The target is a HIT family protein from the Terrabacteria group.

Target sequence: MCLFCRIIHQEIPSYKIYEDEHTYAFLDIFPMSKGHTLVVPKHHSEHVLEASDETIHRCFEVIKIITKHYDEVLKATGYNIVSNVHESSGQSVFHTHFHIIPRYKVDHHLFESFKQVKEQIDLFSLHQDIKL

Starting binder sequence: GLSQKEFVIIVLLYHLEDLLNRKDDPDIEELYKLVKAKEKVDIKIFEGGLEIFTKDGRVFRVPRI

Folding the sequences together gives this model.
Amino acid sequence: MCLFCRIIHQEIPSYKIYEDEHTYAFLDIFPMSKGHTLVVPKHHSEHVLEASDETIHRCFEVIKIITKHYDEVLKATGYNIVSNVHESSGQSVFHTHFHIIPRYKVDHHLFESFKQVKEQIDLFSLHQDIKL
Amino acid sequence: GLSQKEFVIIVLLYHLEDLLNRKDDPDIEELYKLVKAKEKVDIKIFEGGLEIFTKDGRVFRVPRI
Repeated sequence: MCLFCRIIHQEIPSYKIYEDEHTYAFLDIFPMSKGHTLVVPKHHSEHVLEASDETIHRCFEVIKIITKHYDEVLKATGYNIVSNVHESSGQSVFHTHFHIIPRYKVDHHLFESFKQVKEQIDLFSLHQDIKL
Repeated sequence: GLSQKEFVIIVLLYHLEDLLNRKDDPDIEELYKLVKAKEKVDIKIFEGGLEIFTKDGRVFRVPRI
């Protein structure tokens, strides 16, 4: 049973924000910003790309509820909604979850951490190789 | 009830256990033993993870939750 399954079943304590039949949300205890929140489906899947469309839809309904609430109670002015897939993206708990990371004022720290690749990418060749 | 500090330590302990169940890591295993033995630690957030400082001055890097 994974860490988030144990949190959902109240075997591990959490600061609960929201719960319904399908979805559990709680505060991140190592927050990147005030109000950093994890939205987790109760049905276990390892990451968002394995989760059912219905699960993803329900999680985003909850994300909308929580962010509307945080607009008022935290006066958050923006949000990063993030779901990491696999270790190379930074995923460390293998249970589908979405981060809600509130931002305040003109806070661009997430995108300021991204760097362009140094290598020139041939976009035309790439497009021909990967287009659906 | 639990203080916030105790709360964080409990969740950290289970997070370290979850990491070790997935992959062997001697540094994480050592940190797990220290935290389980209730050795005092300071936790700082850094870009991309956690830095955990032990009383004897060692520093461990752990993926964030």

The structures and effects described here are a model's predictions, plausible but untested by experiment.

## Step 1: position 22

Problem: What does glutamate do in place of Arg22, in the binder's first helix?

Solution: The variant scores below the starting design and is dropped. Arginine rests against target Phe94, whereas the shorter, negatively charged glutamate finds no lasting partner. Binder Asp18 also loses contact with target Leu3.

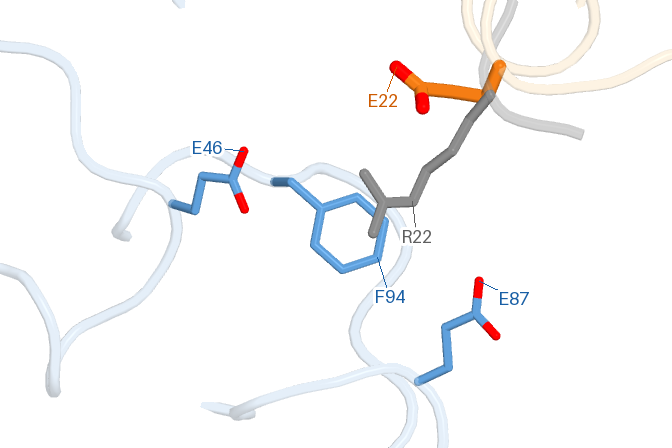
Glutamate in place of Arg22, with target Glu46, Glu87 and Phe94; close-ups show old side chains gray, new ones orange and target residues blue. Here and below, any dashes link polar atoms that lie close in one sampled model; the text goes by what most predictions agree on, which may be fewer bonds.

## Step 2: position 64

Problem: How does leucine fare in place of Arg64, in the binder's tail?

Solution: Predicted affinity falls sharply, and no reliable pose emerges. Arginine, which stays, forms a salt bridge with target Asp28 and hydrogen-bonds to the backbone of target Phe30. Leucine's hydrocarbon side chain can do neither, which probably explains the loss.

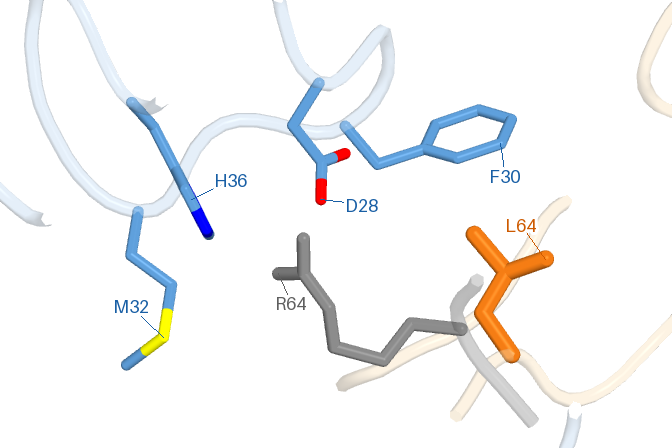
Leucine in place of Arg64, with target Asp28, Phe30, Met32 and His36.

## Step 3: position 22

Problem: What about alanine in place of binder Arg22?

Solution: It scores below the start and is set aside. A lone methyl group seems too short to reach target Phe94, and a new hydrogen bond from binder Asp18 to target Leu3's backbone does not compensate.

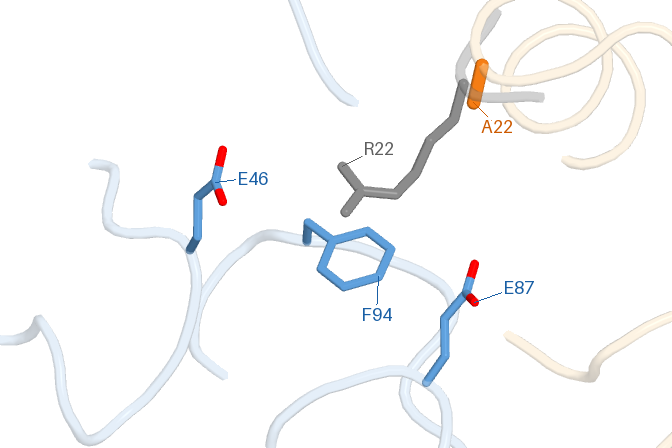
Alanine in place of Arg22, with target Glu46, Glu87 and Phe94.

## Step 4: position 17

Problem: What follows from leucine in place of Glu17, in the binder's first helix?

Solution: Predicted affinity falls, and the binder's placement becomes uncertain. Glutamate pairs with the positive charge of target Arg6, which neutral leucine cannot do. Glu17 stays.

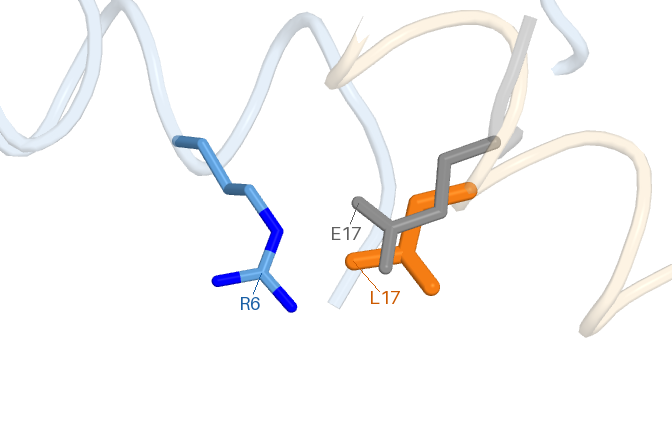
Leucine in place of Glu17, with target Arg6.

## Step 5: position 17

Problem: And proline in place of binder Glu17?

Solution: This scores far below the start, without a dependable pose, and is discarded. Besides removing the charge that pairs with target Arg6, proline lacks a backbone amide hydrogen and may distort the helix.

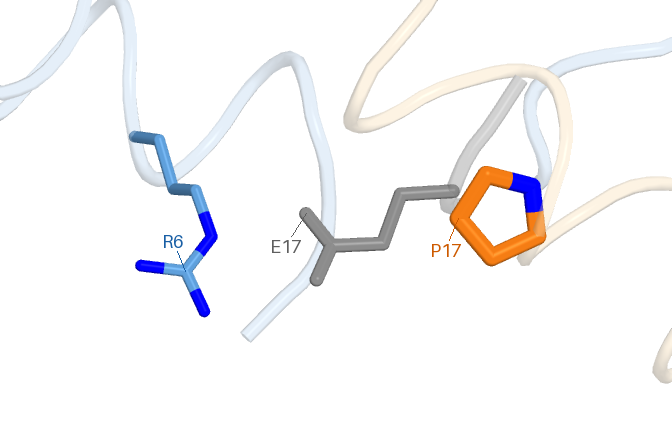
Proline in place of Glu17, with target Arg6.

## Step 6: position 22

Problem: What happens with glycine in place of binder Arg22?

Solution: Predicted affinity falls steeply, and the model cannot place the binder confidently. Glycine offers target Phe94 no side chain, and its flexibility may loosen the helix. The start remains the current lead.

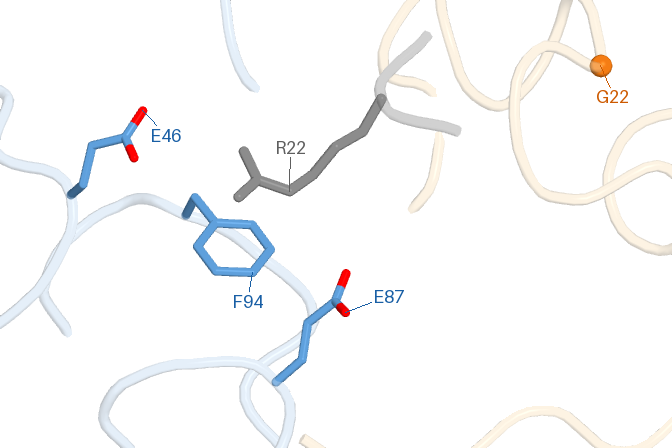
Glycine in place of Arg22, laid onto the earlier design's pose, with target Glu46, Glu87 and Phe94.

## Step 7: position 7

Problem: How does methionine compare in place of Phe7, in the binder's first helix?

Solution: It scores above the start and becomes the current lead. Methionine keeps the ring's contacts with target Pro13, Ser14 and Tyr15 but gives up Ile29, while binder Leu2 now meets target Pro13. A flexible chain may fit this loop more comfortably.

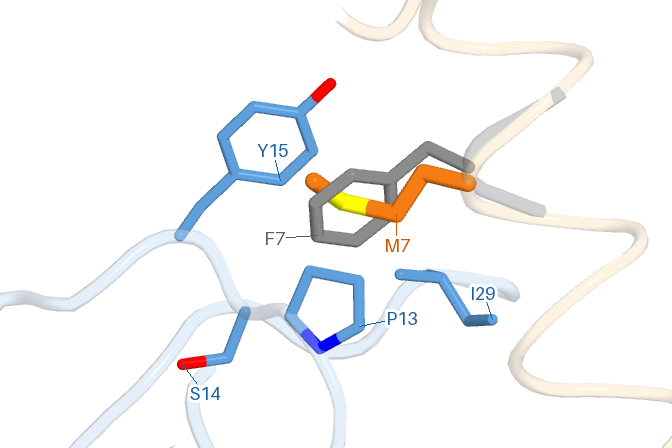
Methionine in place of Phe7, with target Pro13, Ser14, Tyr15 and Ile29.

## Step 8: position 64

Problem: With Met7 present, what does leucine do in place of binder Arg64?

Solution: The variant scores far below the current lead, again with no trustworthy pose. Arginine here lies against target Met32 as well as bonding to Asp28 and Phe30. Hydrophobic bulk apparently cannot substitute for those polar links, so Arg64 stays.

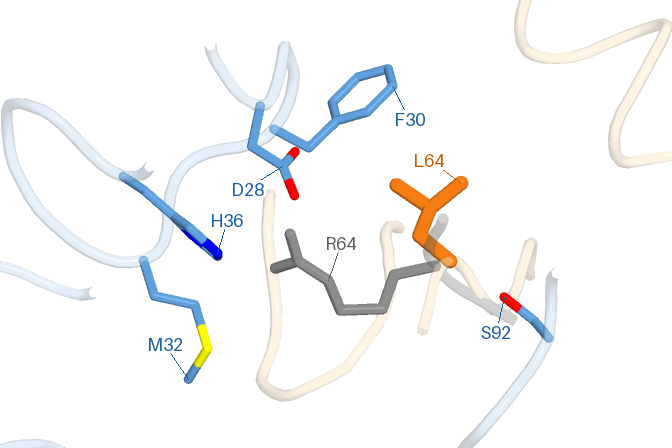
Leucine in place of Arg64, with target Asp28, Phe30, Met32, His36 and Ser92.

## Step 9: position 15

Problem: What comes of isoleucine in place of His15, in the binder's first helix?

Solution: Predicted affinity falls heavily, the pose is uncertain, and histidine is retained. It only grazes target Leu3, Ser92 and Val93, so its contacts do not explain so large a loss.

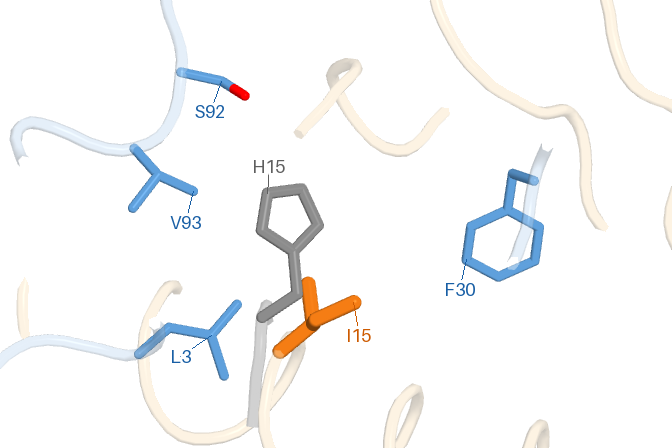
Isoleucine in place of His15, with target Leu3, Phe30, Ser92 and Val93.

## Step 10: position 22

Problem: How does asparagine perform in place of binder Arg22?

Solution: Predicted affinity rises, and the replacement is carried forward. Asparagine preserves the contact with target Phe94, suggesting that a compact, neutral amide suits this spot. Binder Met7 also reaches target Ile29, and binder Asp18 hydrogen-bonds to target Leu3's backbone.

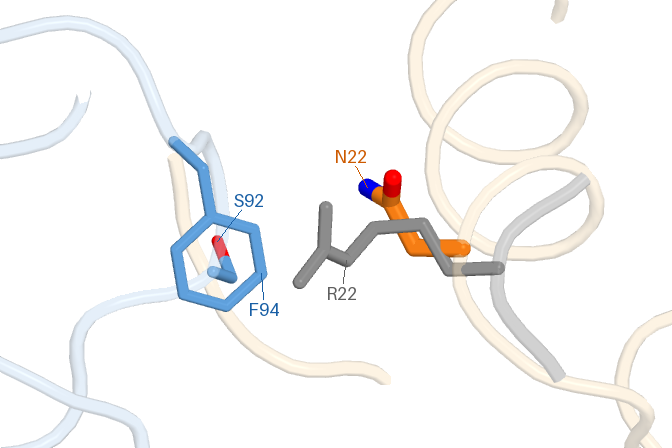
Asparagine in place of Arg22, with target Ser92 and Phe94.

## Step 11: position 8

Problem: What is the effect of alanine in place of Val8, in the binder's first helix?

Solution: The design scores above the current lead and succeeds it. Valine presses against target Ile29 and Phe30, which alanine merely brushes, and the Met7 and Asp18 gains of step 10 disappear. However, binder Ile65 picks up target Asp28, Leu38 and Val93, so less bulk may let the tail settle better.

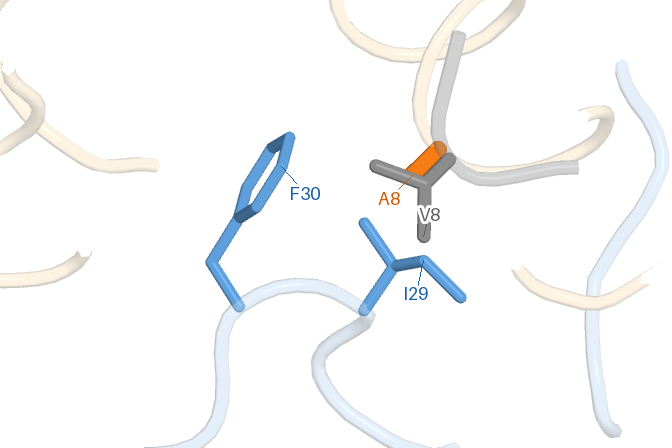
Alanine in place of Val8, with target Ile29 and Phe30.

## Step 12: position 22

Problem: What does leucine do in place of binder Asn22?

Solution: Predicted affinity falls, so asparagine stays. Both touch target Phe94, meaning that contact alone is insufficient. The helix seems to shift: binder Glu17 loses its salt bridge to target Arg6, and binder His15 and Asp18 stop packing against target Leu3, although binder Val11 and an Asp18 hydrogen bond now reach it.

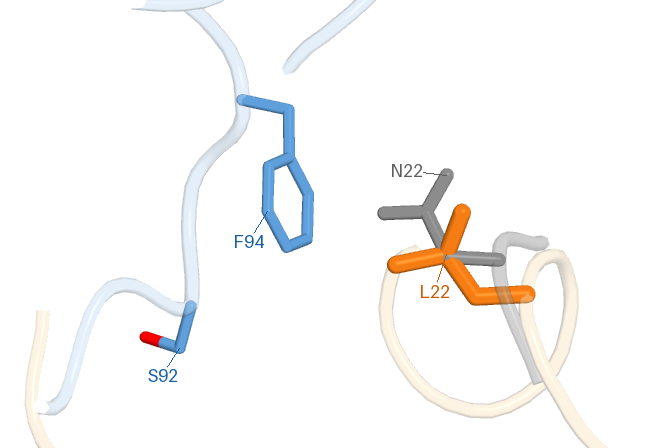
Leucine in place of Asn22, with target Ser92 and Phe94.

## Step 13: position 4

Problem: How does aspartate fare in place of Gln4, in the binder's first helix?

Solution: It scores about level with the current lead and is not adopted. Glutamine skims target Tyr15 and Ile29, whereas aspartate hydrogen-bonds to Tyr15, and binder Lys23 gains a salt bridge with target Glu87. Exposed polar bonds compete with water, which may limit their value.

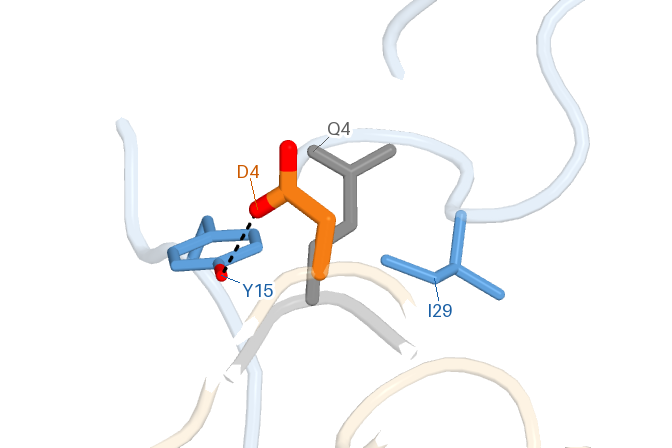
Aspartate in place of Gln4, with target Tyr15 and Ile29.

## Step 14: position 17

Problem: What about tyrosine in place of binder Glu17?

Solution: Predicted affinity falls, and glutamate is kept. Tyrosine makes no persistent contact, again suggesting that target Arg6 prefers an opposite charge. At target Leu3, binder His15 loses its packing while Asp18 gains a hydrogen bond.

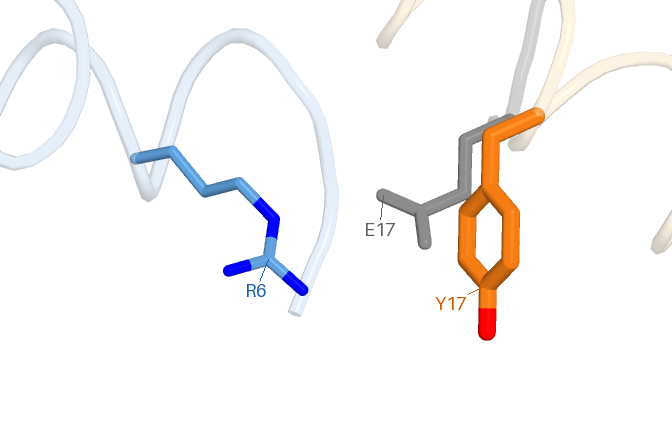
Tyrosine in place of Glu17, with target Arg6.

## Step 15: position 65

Problem: What follows from leucine in place of Ile65, the binder's C-terminal residue?

Solution: Predicted affinity rises, making this the current lead. Leucine keeps target Phe4 and Leu38 and exchanges Asp28 and Val93 for Phe30; its more distant branch point may suit these nonpolar neighbours. Binder Asp18 regains its hydrogen bond to target Leu3, while binder Glu47 loses one to target Ser113.

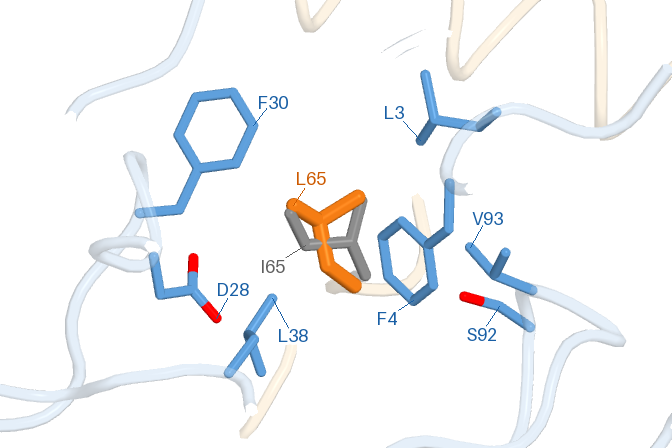
Leucine in place of Ile65, with target Leu3, Phe4, Asp28, Phe30, Leu38, Ser92 and Val93.

## Step 16: position 45

Problem: How does threonine compare in place of Ile45, in the binder's first strand?

Solution: Predicted affinity holds roughly steady, and isoleucine remains. Smaller, more polar threonine only brushes target Phe30 and Pro31, where isoleucine packs, and binder Asp18 loses its hydrogen bond to target Leu3. Both losses appear tolerable.

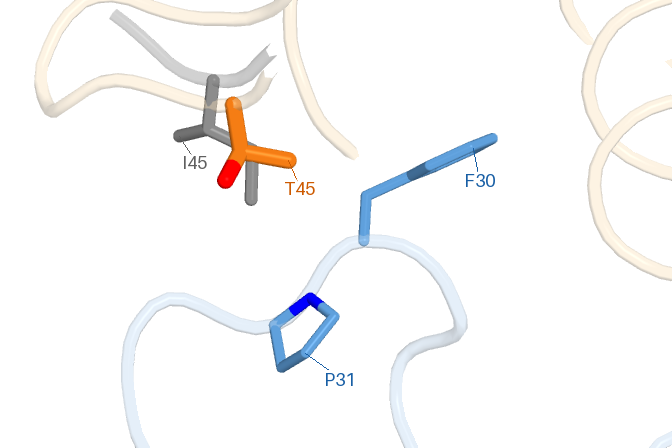
Threonine in place of Ile45, with target Phe30 and Pro31.

## What the target wants

The best design comes from step 15. It carries Met7, Ala8, Asn22 and Leu65, has a confidently predicted interface, and scores far above the start.

Final binder sequence: GLSQKEMAIIVLLYHLEDLLNNKDDPDIEELYKLVKAKEKVDIKIFEGGLEIFTKDGRVFRVPRL

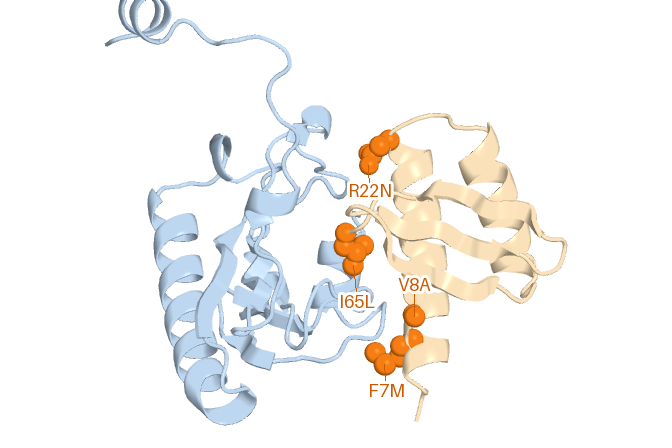
The final complex, with the target pale blue, the binder pale orange and side chains that differ from the start as orange spheres.

The predictions favor keeping two charged anchors: binder Arg64, bonded to target Asp28 and the Phe30 and Ser92 backbones, and binder Glu17, facing target Arg6. They also favor retaining binder His15 beside target Leu3.

Among nonpolar contacts, shape seems to matter more than bulk. The model prefers methionine at binder position 7 against the target's Pro13–Tyr15 loop, small alanine at 8, and leucine at 65 against target Phe4, Phe30 and Leu38. Binder Ile43, Ile45 and Leu50 also cover target Phe30, though position 45 tolerates threonine. At binder position 22, beside target Phe94, asparagine does best of the residues tried.

The predictions argue against removing either anchor's charge, putting proline at 17 or isoleucine at 15, and using glycine, alanine, glutamate or leucine at 22.